A tryptophan sits on a helix of this target, with arginines scattered across the surface around it. The protein is a carrier domain-containing protein from Candidatus Ryanbacteria, and the sequence here may be just one domain of it.

Target: MEKTVCGVRRLVVSVVANVLERPEKDIGLSADLVCDLGASELDMAEILTALEYRLGITIPDRDEVRGRIRTIHRLSWRVLAHCRRQHGRFALA

Starting minibinder, 69 residues: MKFKNAEDAIKYLYKVAEEADSNGATKELIAELKDMLQQLESFYKKSDPSLADDVEHFEDIVDIYSDEV

Backbone model:
């Protein structure tokens, strides 16, 4: 699995689209997942859990992420940071 | 480069951050990121407290790549 921001962003969009039951093309990179796309707190928790599973990481700041990190841009960079700290640039597939 | 407003600084911060991620961070790209972040911080301090989350976001991004050089 690619651990660049581009690769992480593609995965984040895929997970969000699946959880929210929306086409990927309808998910803007700057749209607020809660205010603009209608994600519930359960949806946000499911998104974060799926990302932890798919990337093999732990997101220790889940409360902050659910409350403040709610666009594809911001989520992708935050998740990338956890990947780099936990696995470095060359993460396991 | 000197930005007229925060929105321009944010646009270029993303552009340069993605370049550093894709092509490898260099001391020059990191210096550019830090300069643009300083300008964003100036907009936040001077007139726009709503930028606090944006400043924190880009501080974290710069941190990712600063460790690579």

That tryptophan is the target's Trp77, and the binder faces it with helices 1 and 3. All structures and binding outcomes here are computed predictions, and none has been measured. Each variant is built on the current lead, initially the starting design, and compared with it.

What does D21S do in the binder's helix 1?

Prediction: The swap is neutral and is not kept. Asp21 touches the target's Thr4 and Val5, pairs with Arg84, and hydrogen-bonds to Arg89 and the Val5 backbone. Serine keeps only the Val5 contacts, while the binder's Ile64 gains contact with Trp77 and Arg84. The charge seems dispensable.

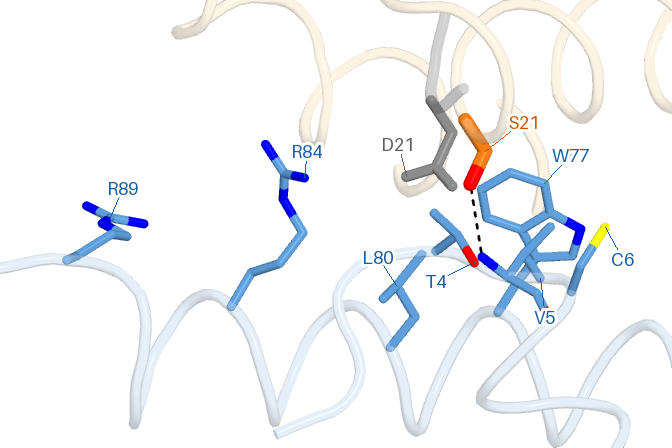
D21S near the target's Val5 and Arg84, with the old side chain gray, the new one orange and target residues blue. Dashes in these pictures mark polar contacts in a single prediction; some don't hold up in repeat predictions, and the text doesn't count them.

How does Y14S, earlier in the same helix, fare?

Prediction: It is a far poorer predicted binder. Tyr14 rests against the target's His73, and with serine no reliable complex emerges. Such a small side chain probably leaves that surface uncovered.

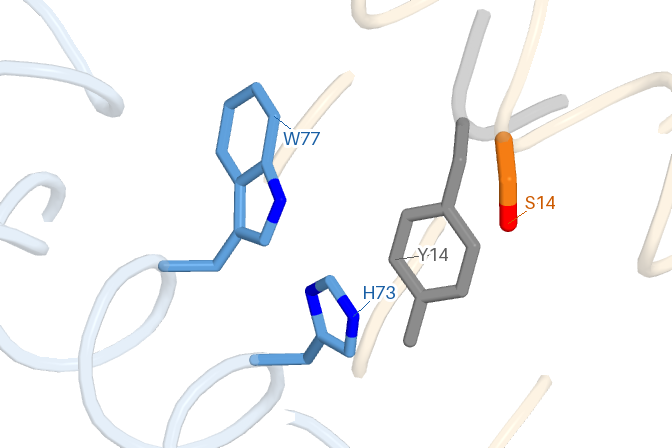
Y14S beside the target's His73 and Trp77.

What about Y14H?

Prediction: This variant is inferior by the score, though less so than Y14S. Histidine still meets the target's His73, which suggests that a ring helps and the larger tyrosine serves better.

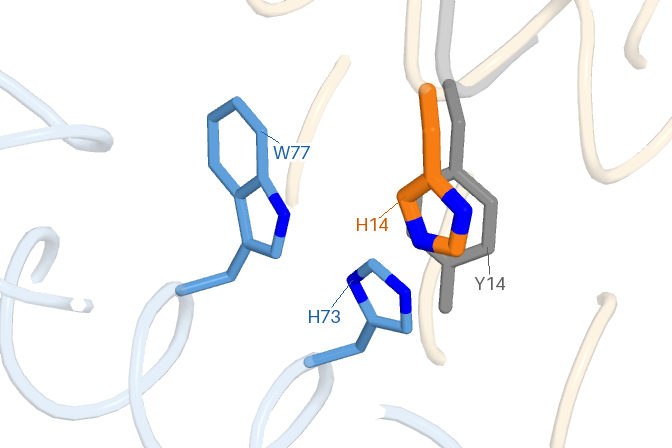
Y14H with the target's His73 and Trp77.

What happens with Y14S+E18A+Y65H?

Prediction: The combination is strongly deleterious. In the lead, the binder's Glu18 pairs with the target's Arg9 and, like Tyr65, touches Trp77. The variant has no dependable binding mode, but Y14S alone does the same, so the other swaps cannot be judged.

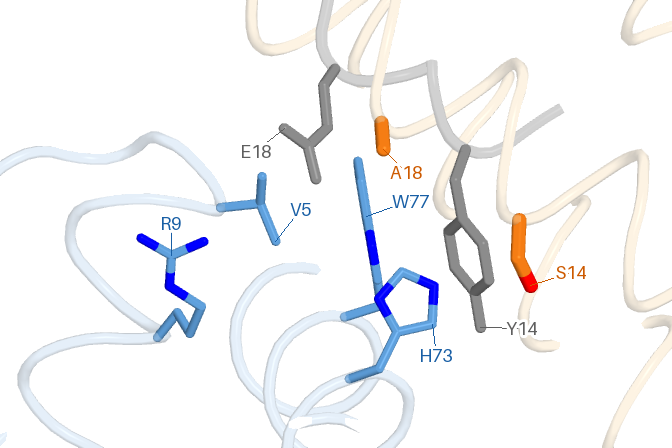
E18A and Y14S near the target's Val5, Arg9, His73 and Trp77.

How does D60M play out in helix 3?

Prediction: It is harmless but brings no gain, so the lead stands. Asp60 forms a salt bridge with the target's Arg78, whereas methionine lies against Trp77, Arg78 and Ala81. The added packing may roughly repay the lost charge pair.

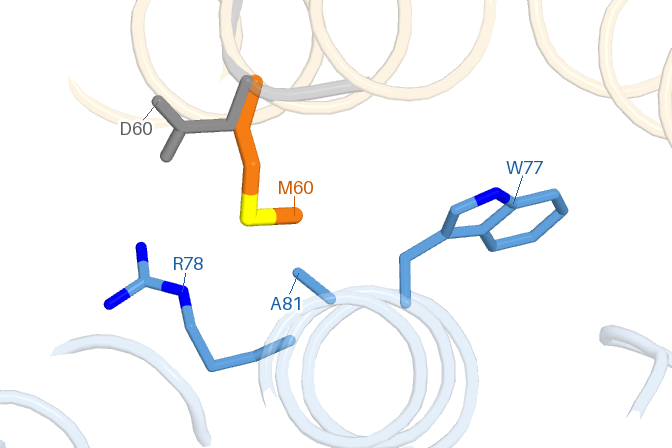
D60M beside the target's Trp77, Arg78 and Ala81.

What comes of H57F+I64V+Y65H?

Prediction: The result is a much poorer predicted binder, with no trustworthy placement on the target. In the lead, His57 contacts the target's Arg74 and Trp77, Ile64 meets Ala81, and Tyr65 meets Trp77. Packing around the tryptophan may be disturbed, but no single swap can be blamed.

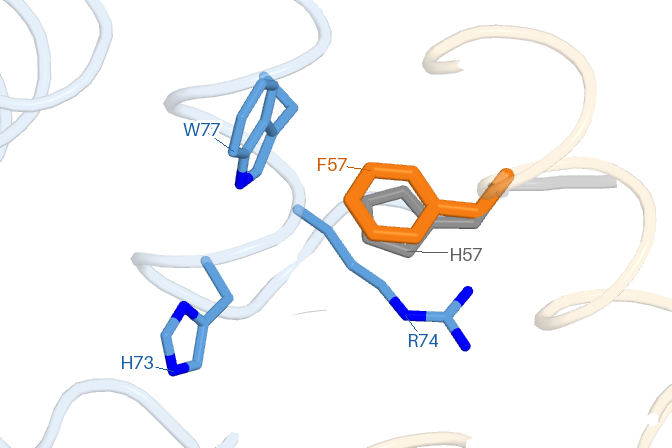
H57F laid onto the earlier design's pose, with the target's His73, Arg74 and Trp77.

What is the effect of D21E?

Prediction: It is very harmful. Glutamate keeps the charge of Asp21, yet the complex becomes uncertain. Since serine is tolerated, the likely problem is length: an extra methylene may not fit where the short side chains reach the target's Val5 backbone.

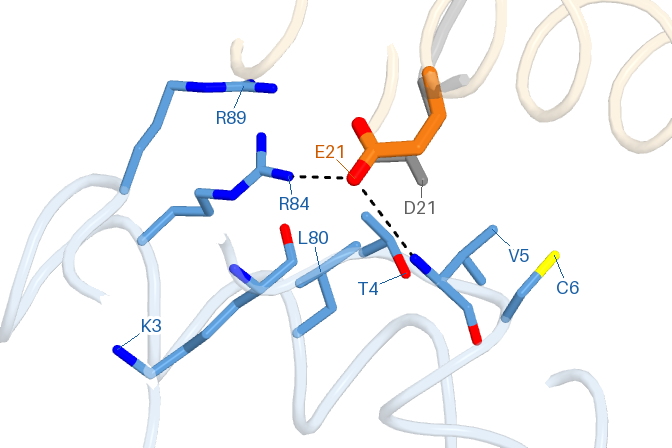
D21E among the target's Thr4, Val5, Arg84 and Arg89.

Where does I64T take the design?

Prediction: The variant is superior by the score and becomes the current lead. Ile64 touches the target's Ala81, while the smaller, polar threonine has no lasting partner. Elsewhere, the binder's Tyr65 gains a hydrogen bond to Arg84, and Asp60 loses its bridge to Arg78. The benefit may come indirectly, from neighbours settling differently.

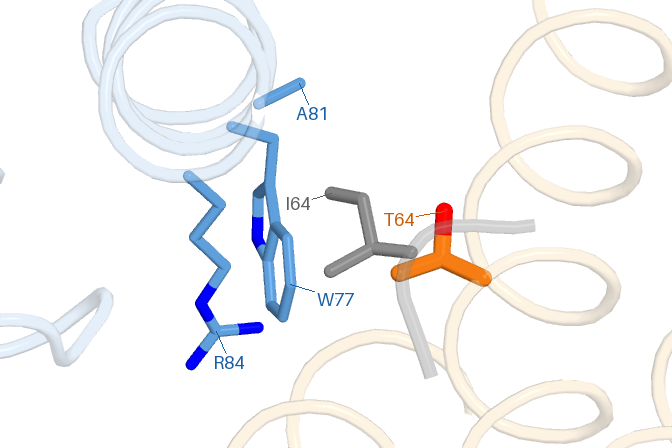
I64T near the target's Trp77, Ala81 and Arg84.

How about D54K, also in helix 3?

Prediction: This swap is severely deleterious, leaving no credible docked structure. Asp54 pairs with the target's Arg74, so lysine probably replaces attraction with repulsion.

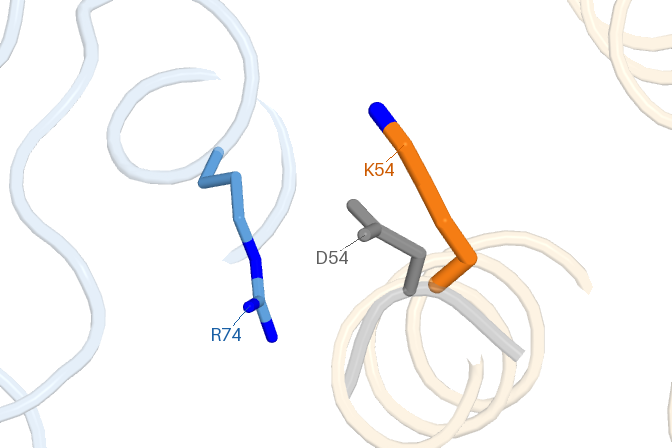
D54K opposite the target's Arg74.

What does E18D+A20V+D21S do to helix 1?

Prediction: Together the swaps are beneficial, and all are carried into the new lead. Asp18 keeps the salt bridge to the target's Arg9 but gives up the contacts that Glu18 makes with Val5 and Cys6 in the preceding lead. Ser21 drops Thr4 and Arg84, holds on to Val5 and reaches Trp77. Neither alanine nor valine at position 20 engages the target steadily, and the binder's Tyr65 now packs against Arg84.

Shorter side chains may let the helix sit more snugly. Still, D21S alone is neutral in the starting design, and no one swap can take the credit.

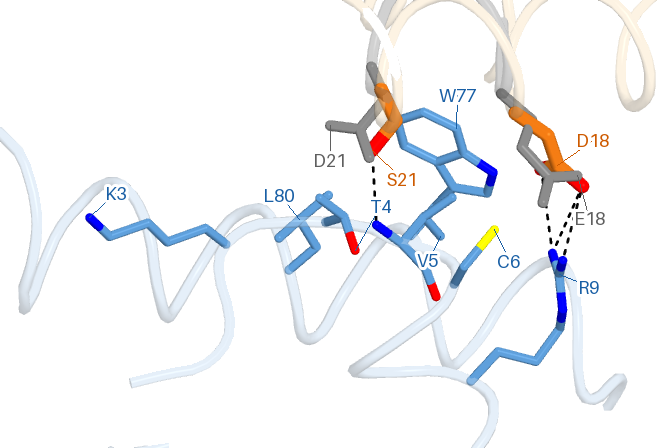
D21S and E18D with the target's Val5, Cys6, Arg9 and Trp77.

What follows from D18Y?

Prediction: It makes a far poorer predicted binder, with no convincing pose. Tyrosine cannot reproduce the salt bridge from Asp18 to the target's Arg9, and its ring may crowd the site.

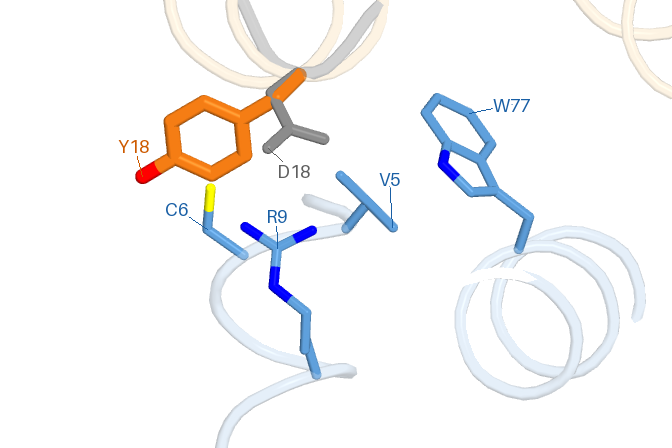
D18Y laid onto the earlier design's pose, near the target's Val5, Cys6, Arg9 and Trp77.

And I61Y, in helix 3?

Prediction: The variant is far inferior by the score. Ile61 lies against the target's Trp77, and with tyrosine the binder finds no reliable position. The space probably suits a compact hydrophobic group better than a long ring with a polar tip.

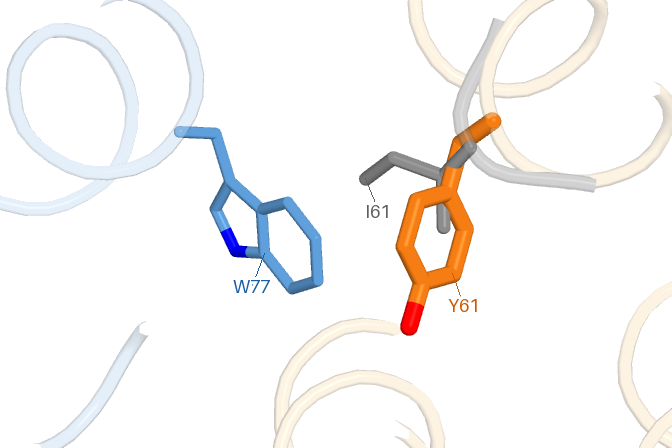
I61Y laid onto the earlier design's pose, beside the target's Trp77.

How does the design respond to D53I?

Prediction: The swap is highly harmful, and the modelled complex loses its certainty. Asp53 pairs with the target's Arg68. Isoleucine removes that attraction and presumably leaves a greasy group in charged surroundings.

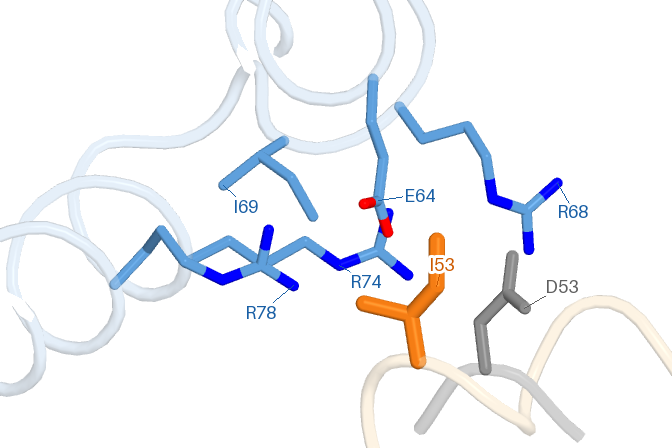
D53I near the target's Glu64, Arg68, Arg74 and Arg78.

What is the outcome of D18E+D54E+T64I?

Prediction: The set is strongly deleterious, with no well-defined complex. It lengthens the acids that pair with the target's Arg9 and Arg74, and enlarges Thr64, which only grazes Arg84. Charge is unchanged, so fit is the likelier cause. Glu18 and Ile64 both occur in the starting design, which casts suspicion on D54E, but that swap is never tested alone.

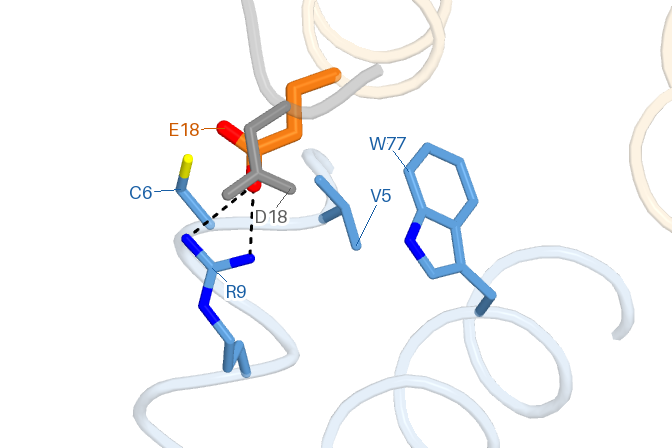
D18E with the target's Val5, Cys6, Arg9 and Trp77.

What does Y65F change?

Prediction: It gives a much poorer predicted binder. Phenylalanine touches the target's Trp77 and Arg84 just as tyrosine does. Elsewhere, the binder's Asp60 pairs with Arg85, Asp67 forms a backbone hydrogen bond with Arg89, and Glu56 comes near the like-charged Glu64 of the target. The missing hydroxyl may help set the pose, though the contacts do not fully explain so large a drop.

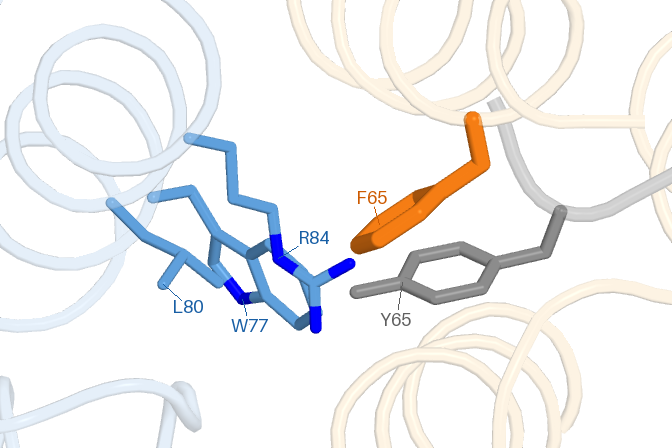
Y65F beside the target's Trp77, Leu80 and Arg84.

What about Q38K, in helix 2?

Prediction: The swap is helpful, and the variant takes over as the lead. Neither glutamine nor lysine makes a steady contact with the target, so the interface offers no explanation. An effect on the binder's own fold or charge balance is possible.

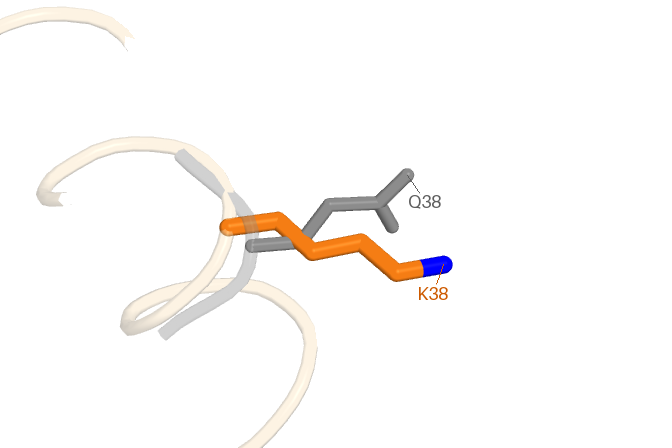
Q38K, with no target residue close enough to be drawn.

The best design overall carries E18D+A20V+D21S+Q38K+I64T. It is far superior to the start by the score, and its interface is predicted with confidence.

Final sequence: MKFKNAEDAIKYLYKVADEVSSNGATKELIAELKDMLKQLESFYKKSDPSLADDVEHFEDIVDTYSDEV

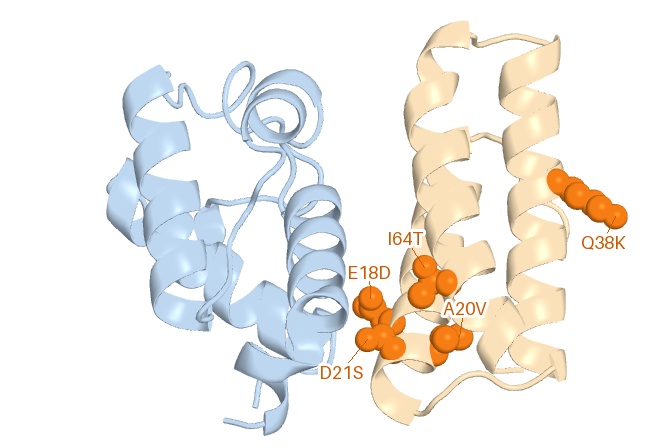
The whole final complex, with the target pale blue, the binder pale orange and the side chains that differ from the start as orange spheres.

The predictions favor a binder that wraps the target's Trp77, here with Tyr14, Ala17, Ser21, His57, Ile61 and Tyr65. They prefer tyrosine at position 14, where it also covers His73, and at 65, where it also meets Arg84. Position 61 seems to need a compact hydrophobic side chain, and 21 a short one that can hydrogen-bond to the Val5 backbone. Small, polar threonine is favored over isoleucine at 64, while 60 accepts either aspartate or methionine.

Around that core, the predictions favor acids facing the target's arginines: Asp18 with Arg9, Asp53 with Arg68, and Asp54 with Arg74. Glu56 and Glu68 also pair with Arg68 and Arg84, though neither is varied. The changes to avoid are removing or reversing the charge at 18, 53 or 54, lengthening position 21, putting a bulky ring at 61, shrinking Tyr14, and stripping the hydroxyl from Tyr65.